# Tracing mutations in a minibinder against RlmN

The target is the dual-specificity RNA methyltransferase RlmN from Gammaproteobacteria: MNKKNLLSFNQNALNDFFVGLGEKPYRTKQIMQWIYKDHEFDFEKMLNFSKSLRDELSKVVCVELLRVVKQNFILDGVIKWVLALDKNNHIEMIYIPEKNRGTLCISSQVGCGLACTFCSTGMQGFNKNLTTAEIIAQVLIASRYLNSKTKRISNVVFMGMGEPLLNEHAVYNACDLLLDDLAFGLSRRKVTISTSGVVPAMLRMSERTPVSLAVSLHASDDHLRNELVPINQKYSLEELLKACKVYLQAGTQKRHILFEYVMLKGVNDSIEHANKLVKLLKGISAKINLIPFNSFEKTQYQTSSAQTIEKFQNILYHQGIRTMTRRTRGEDIGGACGQLAGKVLDKTKRTYDRRH

The starting design is an 84-residue minibinder: MSEEKKEDIKKRLRELQDKLDFVEEEIFDNEFFAKYVMKYAGKYFSEEEVKRHLKEVIENLIKSAEELEEILKELIRVVKEMLQ

The two are predicted to dock like this:
């Protein structure tokens, strides 16, 4: 029997599920305690449920995580997992510890439908959307391991494989659980959705979930952005920035948007590009994260020199735009999380890997 | 205490934590910016530009201090309501 995974159910969906079984909504608090606090997934061990209820749950639902294919420990405490969705499909997640926080970077798709030319995930093409359960399984796997090491996840970012807003419903449901005190209890400012600019979904996001927004910008004019980030051909910079303004105005609290800008040697890293970027972001509450390009197989791009990145960053700072590099915020080690997952799988050339 | 009052208190505490998280990020960003300006003083920033940017940092930190004061006042009110 093909059972539904309870990890796909936010609190409202769990309430409806139990009511449909003839139970009361307080069962939701009980099951979430078992799953998210006690990390117990075997219904037979959930002894505050009757045997009859445990048997019924076992027939119609399951609580299943993902198989850990690989767990790599990197300098500075960075941890990378490769997780199997099935025989042919793998994802990566990365934990990046910092002095006062621990960030988990998670995936939303296998592959990515946006075909960004500088990203190894975009070069692999789209294969499938993750379910809410598969998204949440990443967080549970990491949380169980980290808790055993007296470490914690303080921040979750959708910056791994895929475009989250092309999988928006599963992502919004996962965000509900990330924020829910009965599950992960993260602050809305500590959960971030990163997008290349799926403008209609950005507008829906502003009304559906209070989490933070990051934008994969990578260019300061439409001509160049059409090439680097092909979705720009569908939603121009003007439309993208209008959606950003809607997001910034939708909340009652002060917010900013993190703009990501990959530094590609001789492509987008000139003084003129920096000046255009300043003009583009005028009037927007923005921070910029400059990302040194990480080379991968079959890329046509090269990493900008450290001196070029320094000059580019200085132009932005001189004009009053708060600019970070991954290195300056302790994020420089984990800046290519989606690339690493793709490289591991592609290098093995497994008979089940068909992402190209 | 009623369940409605408990839920209101939980909501207000989460809103206070959200405000505190924002102020913490603002303080970090301003400290970082001040260090950056001093690191490149004379190379990318003239003496006048250094003074201008550091004055902006001071103004931003003053705003952060004022916001922290308001957060604490609100927290005290919430705790007093728990006492009742």
């Amino acid at each position: 029997m093909n059972k539904k995974n309870l990890l796909s159910f936010n609190q409202n969906a769990l309430n409806d599920f139990f009511v449909g079984l003839g139970e009361k909504p307080y069962r939701t608090k009980q099951i979430m305690q078992w799953i998210y606090k006690d990390h117990e997934f075997d219904f037979e061990k959930m002894l505050n449920f009757s045997k009859s209820l445990r048997d019924e749950l076992s027939k119609v639902v399951c609580v299943e995580l993902l198989r850990v294919v690989k767990q790599n420990f990197i300098l500075d405490g960075v941890i990378k997992w490769v997780l199997a969705l099935d025989k042919n499909n793998h994802i990566e997640m990365i934990y990046i510890p910092e002095k006062n926080r621990g960030t988990l970077c998670i995936s939303s798709q296998v592959g990515c439908g946006l075909a960004c030319t500088f990203c190894s995930t975009g070069m692999q093409g789209f294969n499938k959307n993750l379910t809410t359960a598969e998204i949440i399984a990443q967080v549970l796997i990491a949380s169980r391991y980290l808790n055993s090491k007296t470490k914690r996840i303080s921040n979750v970012v959708f910056m791994g494989m895929g475009e989250p807003l092309l999988n928006e419903h599963a992502v919004y449901n996962a965000c509900d659980l990330l924020l829910d005190d009965l599950a992960f209890g993260l602050s809305r400012r500590k959960v971030t959705i990163s997008t290349s600019g799926v403008v209609p979904a950005m507008l829906r996001m502003s009304e559906r979930t209070p989490v933070s927004l990051a934008v994969s910008l990578h260019a300061s004019d439409d001509h160049l952005r059409n090439e680097l980030v092909p979705i720009n051909q569908k939603y121009s910079l003007e439309e993208l920035l209008k959606a950003c303004k809607v997001y910034l105005q939708a909340g009652t609290q002060k917010r900013h948007i993190l703009f990501e800008y990959v530094m590609l040697k001789g492509v987008n890293d000139s003084i003129e590009h920096a000046n255009k970027l300043v003009k583009l972001l005028k009037g927007i509450s923005a921070k910029i994260n400059l990302i040194p390009f990480n080379s991968f197989e079959k890329t046509q791009y090269q990493t900008s020199s450290a001196q070029t990145i320094e000059k580019f960053q200085n132009i932005l700072y001189h004009q009053g735009i708060r600019t970070m590099t991954r290195r300056t915020r302790g994020e420089d080690i984990g800046g290519a999380c989606g690339q690493l997952a793709g490289k591991v799988l592609d290098k093995t050339k497994r008979t089940y890997d068909r992402r190209h | 205490m009623s369940e409605e009052k408990k839920e209101d208190i939980k909501k207000r505490l989460r809103e206070l934590q959200d405000k505190l998280d924002f102020v913490e990020e603002e303080i970090f960003d301003n400290e970082f910016f001040a260090k950056y300006v001093m690191k490149y003083a004379g190379k990318y920033f003239s003496e006048e530009e250094v003074k201008r940017h550091l004055k902006e940092v001071i103004e931003n930190l003053i705003k952060s201090a004022e916001e922290l004061e308001e957060i604490l006042k609100e927290l005290i009110r919430v705790v007093k309501e728990m006492l009742q």

The site on RlmN includes a basic helical patch, Arg188 to Lys190, and a helix bearing Glu310, Gln313, Asn314, Tyr317 and His318. Strands contribute Lys287, Met324 and Thr325, and loops add Asp181, Ser187 and Arg322. The binder meets them with its first helix, the following loop and part of its second helix. Throughout, residues numbered above 100 belong to the target and the rest to the binder.

All structures here are models, and all binding outcomes are predicted from them rather than measured. Each variant is built on and compared with the parent, the best design so far.

## p.Phe32Met/p.Phe33Ile

Both phenylalanines sit in the first helix and rest against target Tyr317. When it comes to this pair, predicted binding gets better. Met32 only grazes Tyr317 and Met324, while Ile33 keeps Tyr317 and adds Arg322. Two adjacent phenyl rings may have fitted awkwardly, though neither mutation is tested alone. Both carry forward.

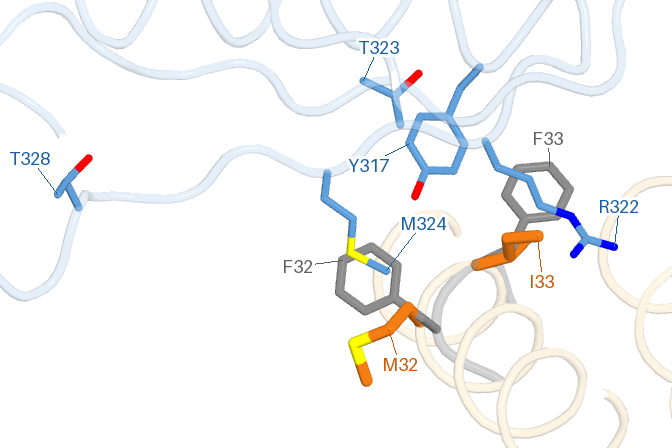
Binder p.Phe32Met/p.Phe33Ile near Tyr317, Arg322 and Met324, with old side chains gray, new ones orange and target residues blue. In every panel, a dashed line is a polar contact in that particular model; the text counts only contacts that most of the models share.

## p.Asp18Glu/p.Asp29Phe

In the first helix, Asp18 forms salt bridges with Arg188 and Arg189, and Asp29 with Lys287 and Arg322. The predicted outcome is a large loss of binding. The model cannot place this variant reliably, so any explanation is tentative, but glutamate may be too long for the arginine pair. The parent stays.

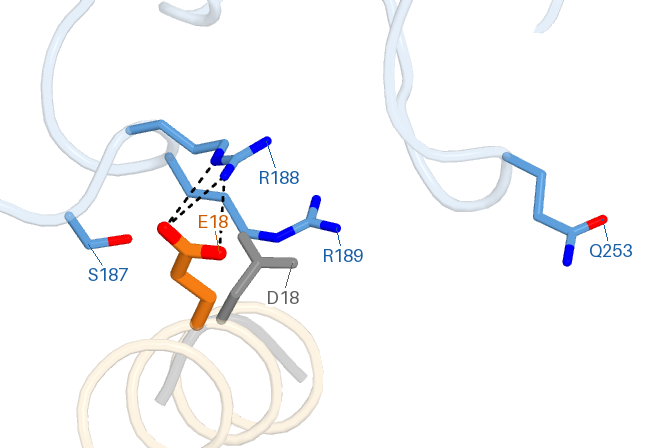
Binder p.Asp18Glu beside target Arg188 and Arg189.

## p.Asp29His/p.Phe45His

Asp29 pairs with Lys287 and Arg322, while Phe45, in the loop, leans on His318. The double histidine mutation is a large loss for modelled binding and is dropped. No dependable complex emerges; giving up both a charge and a hydrophobic contact may be responsible.

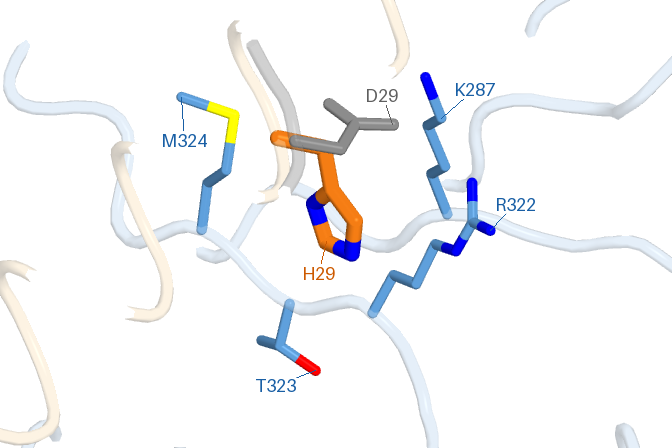
Binder p.Asp29His near target Lys287, Arg322 and Met324.

## p.Glu26Asp/p.Tyr44Trp

Glu26 in the first helix forms a salt bridge with Arg322. Loop residue Tyr44 lies against Glu310, Lys311 and Asn314, hydrogen bonding to Glu310. When these mutations are applied, binding is expected to weaken. Trp44 preserves the tyrosine's contacts, but Asp26 has no lasting partner, and Glu25 loses its bridge to Lys287. The shorter acid probably cannot reach Arg322. The parent stays.

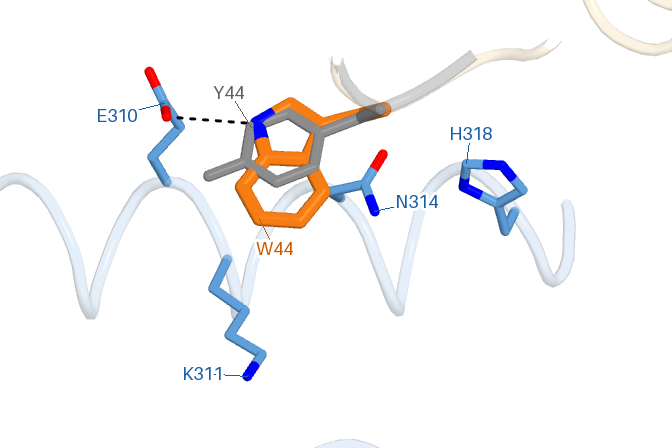
Binder p.Tyr44Trp with target Glu310, Lys311, Asn314 and His318.

## p.Asp18Leu/p.Tyr44Ala

Asp18 holds Arg188 and Arg189, and Tyr44 covers the target helix around Glu310. With these mutations, predicted binding gets much worse, and the binder's position becomes uncertain. Removing a charge in one region and a ring in another plausibly loosens both. Neither mutation is kept.

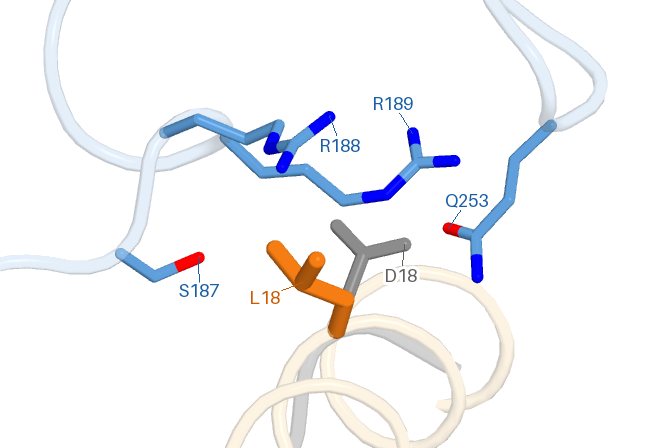
Binder p.Asp18Leu facing target Arg188, Arg189 and Gln253.

## p.Met32Tyr/p.His53Glu

Met32 brushes Tyr317 and Met324, and His53, in the second helix, hardly reaches Tyr317. The computed outcome is a gain in binding. Tyr32 hydrogen bonds to Gln313 and rests on Met324, while Glu53 lies against Tyr317 and hydrogen bonds to it. Turning marginal contacts into specific ones probably helps, and both mutations join the parent.

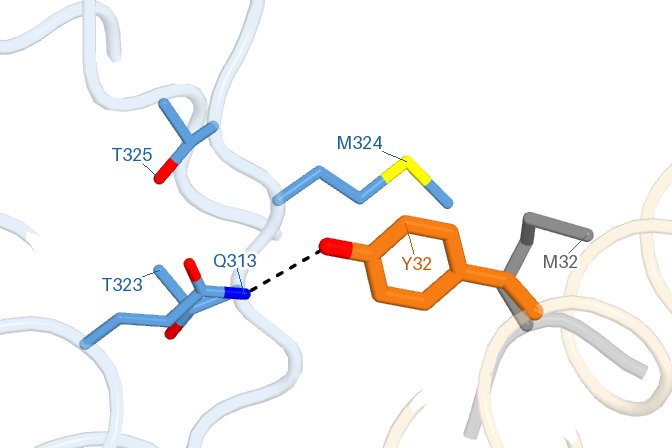
Binder p.Met32Tyr among target Gln313, Met324 and Thr325.

## p.Phe28Asp/p.Asp29Phe/p.Tyr36Phe

Along the first helix, Phe28 has no stable target contact, Asp29 bridges Lys287 and Arg322, and Tyr36 touches Gln313 and Tyr317. This trio is a gain for predicted binding and carries forward. Asp28 remains unengaged, Phe29 trades the salt bridges for packing against Arg322 and Met324, and Phe36 adds Asn314. Better packing may outweigh the lost charge pairs. Since Phe29 is tolerated here, suspicion for the earlier p.Asp18Glu/p.Asp29Phe loss shifts toward Glu18, although the backgrounds differ.

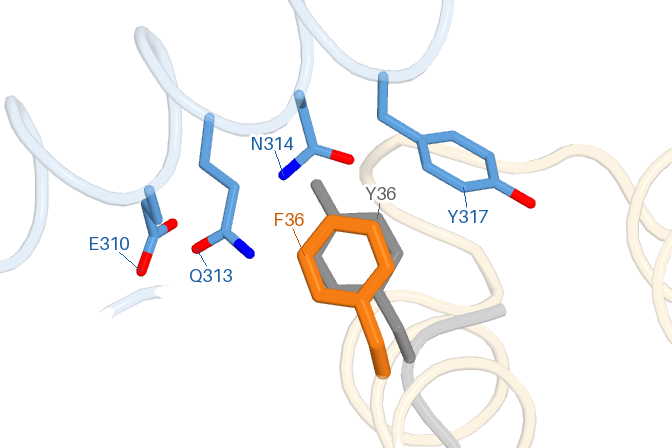
Binder p.Tyr36Phe beside target Gln313, Asn314 and Tyr317.

## p.Glu31Asp/p.Tyr32Arg/p.Phe36Ala

In the same helix, Glu31 has no regular partner, Tyr32 engages Gln313, Met324 and the Thr325 backbone, and Phe36 spans Gln313, Asn314 and Tyr317. When all three change, modelled binding should weaken sharply. Arg32 loses the tyrosine's contacts and approaches target Arg101, Ala36 retains only Tyr317, and Glu53 lets go of Tyr317. Charge repulsion and lost packing are likely causes. The parent stays.

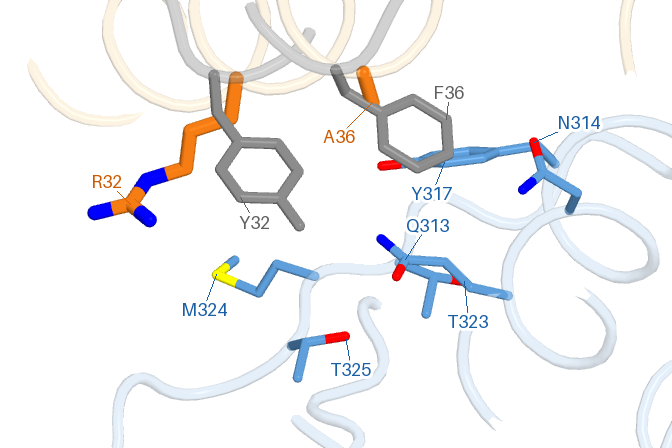
Binder p.Tyr32Arg/p.Phe36Ala near target Gln313, Tyr317 and Met324.

## p.Phe29Leu/p.Tyr44Thr

Phe29 lies on Arg322 and Met324, and Tyr44 on Glu310 and Asn314. For this pair, predicted binding gets far worse. Leu29 merely skims Lys287 and Met324. Thr44 hydrogen bonds to Asn314 but misses Glu310, and the salt bridges of Glu26 and Lys43 disappear. A new bridge from Glu53 to Arg322 apparently cannot compensate, and the variant is discarded.

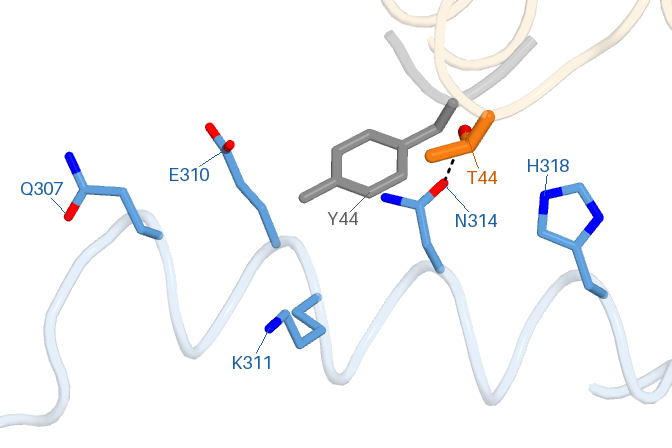
Binder p.Tyr44Thr with target Glu310, Asn314 and His318.

## p.Ile33Arg/p.Ala34Lys

Ile33 touches Tyr317, while its first-helix neighbor Ala34 makes no persistent target contact. The predicted outcome is a gain in binding. Arg33 keeps the packing and adds a hydrogen bond to Tyr317, which suits a long side chain with a polar tip. That may explain the gain, although Lys34, still unengaged, could help indirectly. Both enter the parent.

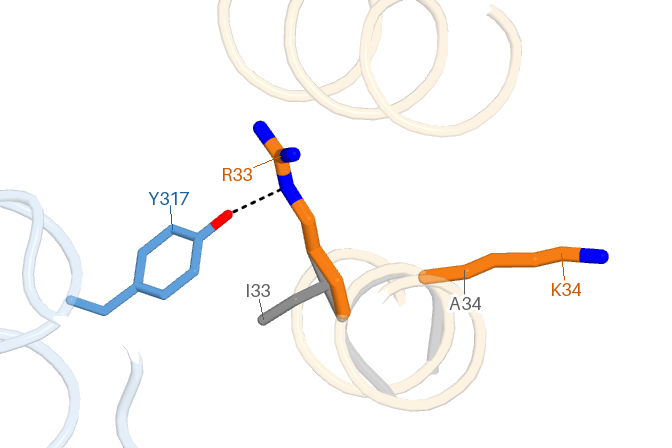
Binder p.Ile33Arg/p.Ala34Lys with target Tyr317.

## p.Glu25Lys/p.Phe29Leu

Glu25 in the first helix now pairs with Arg189, and Phe29 rests on Arg322. The combination is a large loss for computed binding and is dropped. No trustworthy arrangement is found. Lysine may be repelled by this basic surface, and leucine may again substitute poorly for the ring.

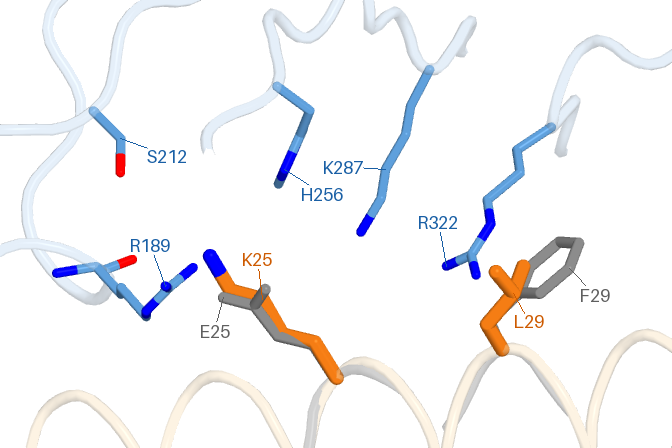
Binder p.Glu25Lys/p.Phe29Leu, overlaid on the parent's pose, near target Arg189, Lys287 and Arg322.

## p.Asp18Tyr/p.Phe29Asp/p.Tyr40Phe

Asp18 bridges Arg188 and Arg189, Phe29 touches Arg322, and Tyr40, late in the first helix, touches Glu310. When these mutations are applied, binding is expected to weaken greatly. Tyr18 contacts both arginines but cannot form salt bridges, Asp29 regains Lys287 and Arg322 as charge partners, and Phe40 still meets Glu310. An acid at 29 seemingly cannot make up for losing the acid at 18 and the ring at 29. The parent stays.

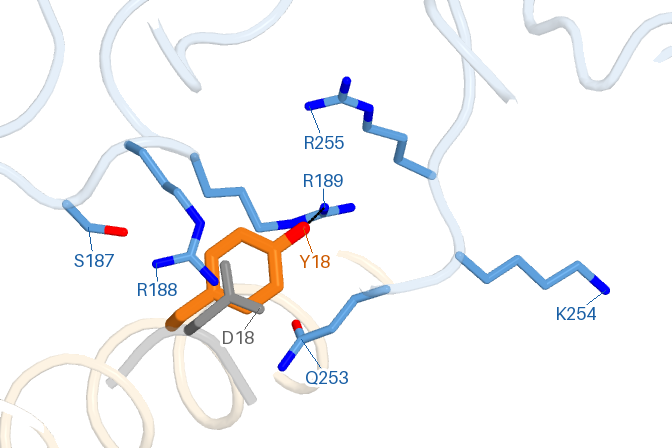
Binder p.Asp18Tyr beside target Arg188, Arg189 and Gln253.

## p.Phe29Val/p.Val37Leu

Phe29 leans on Arg322, while Val37, farther along the helix, just grazes Tyr317. Here, predicted binding gets much worse. Leu37 settles against Tyr317, but Val29 makes only glancing contacts and Glu53 stops packing against Tyr317. Valine may be too small, or leucine may crowd Glu53. Neither is kept.

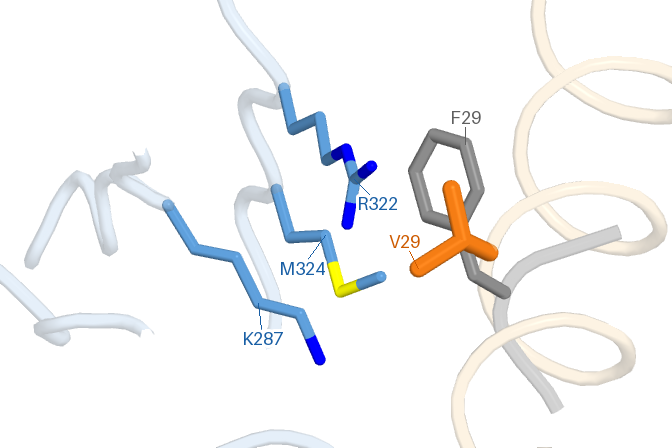
Binder p.Phe29Val near target Lys287, Arg322 and Met324.

## p.Phe22Tyr/p.Glu25Tyr

Both first-helix residues engage Arg189, Phe22 by packing and Glu25 by a salt bridge. The modelled outcome is a loss of binding. Tyr22 adds His256, and Tyr25 lies against Lys287 and hydrogen bonds to Arg322. These contacts may be worth less than the lost charge pair. The parent stays.

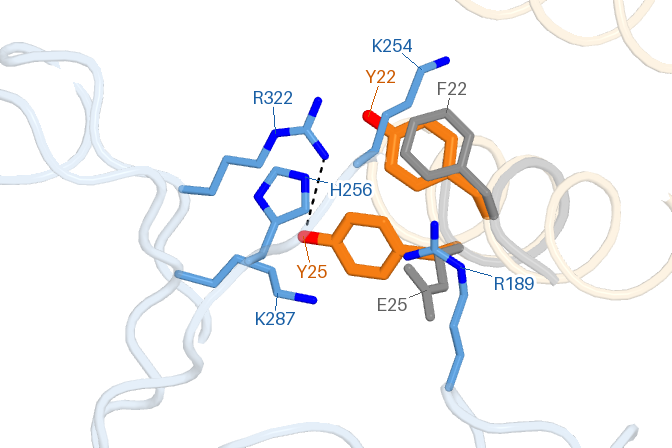
Binder p.Phe22Tyr/p.Glu25Tyr among target Arg189, His256, Lys287 and Arg322.

## p.Asp21Gln/p.Lys43Arg

Asp21 in the first helix hydrogen bonds to Ser187 and touches Arg189 and Lys190; loop residue Lys43 pairs with Glu310. This change is a loss for predicted binding and is dropped. Arg43 keeps the bridge and Gln21 keeps Ser187 and Lys190, but Gln21 leaves Arg189 and Tyr32 loses its bond to Thr325. Removing negative charge beside the basic patch is a plausible cause.

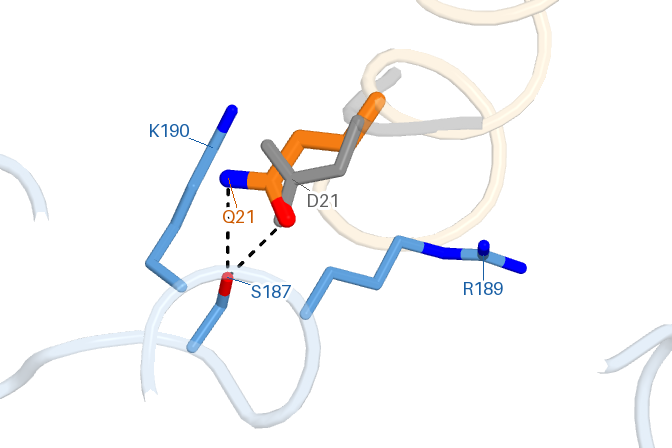
Binder p.Asp21Gln beside target Ser187, Arg189 and Lys190.

## The resulting design

The best design is the parent formed by p.Ile33Arg/p.Ala34Lys: MSEEKKEDIKKRLRELQDKLDFVEEEIDFNEYRKKFVMKYAGKYFSEEEVKRELKEVIENLIKSAEELEEILKELIRVVKEMLQ

It differs from the start by p.Phe28Asp/p.Asp29Phe/p.Phe32Tyr/p.Phe33Arg/p.Ala34Lys/p.Tyr36Phe/p.His53Glu. It is predicted to bind far better, with a confidently modelled interface.

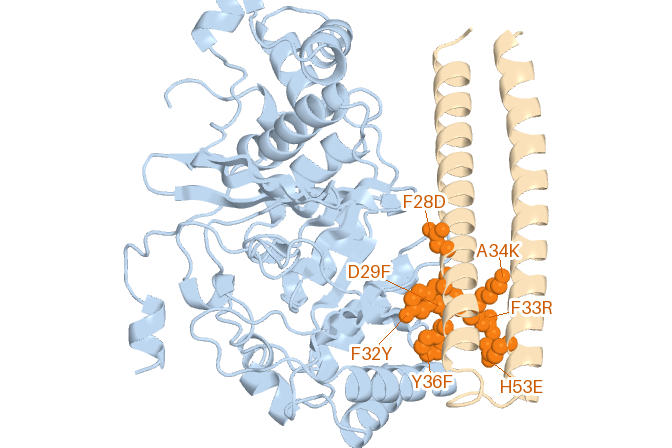
The final complex, with the target pale blue, the binder pale orange and side chains that differ from the start as orange spheres.

## What RlmN wants from a binder

The predictions favor acids facing the target's basic residues: Asp18 at Arg188 and Arg189, Asp21 and Glu25 around Arg189, and Glu26 reaching Arg322. Position 29 appears to prefer phenylalanine, even though aspartate can form salt bridges there.

Around the target's Tyr317 helix, they favor large side chains that pack and often hydrogen bond too: Tyr32 toward Gln313 and Met324, Arg33, Phe36 and Glu53 around Tyr317, and an aromatic ring at 44 over Glu310 and Asn314.

They disfavor replacing Asp18, even with glutamate, neutralizing or reversing the nearby acids, shrinking the rings at 29, 36 or 44, and placing a positive charge at 32 near target Arg101. Because every variant combines mutations, these preferences for individual positions remain inferences.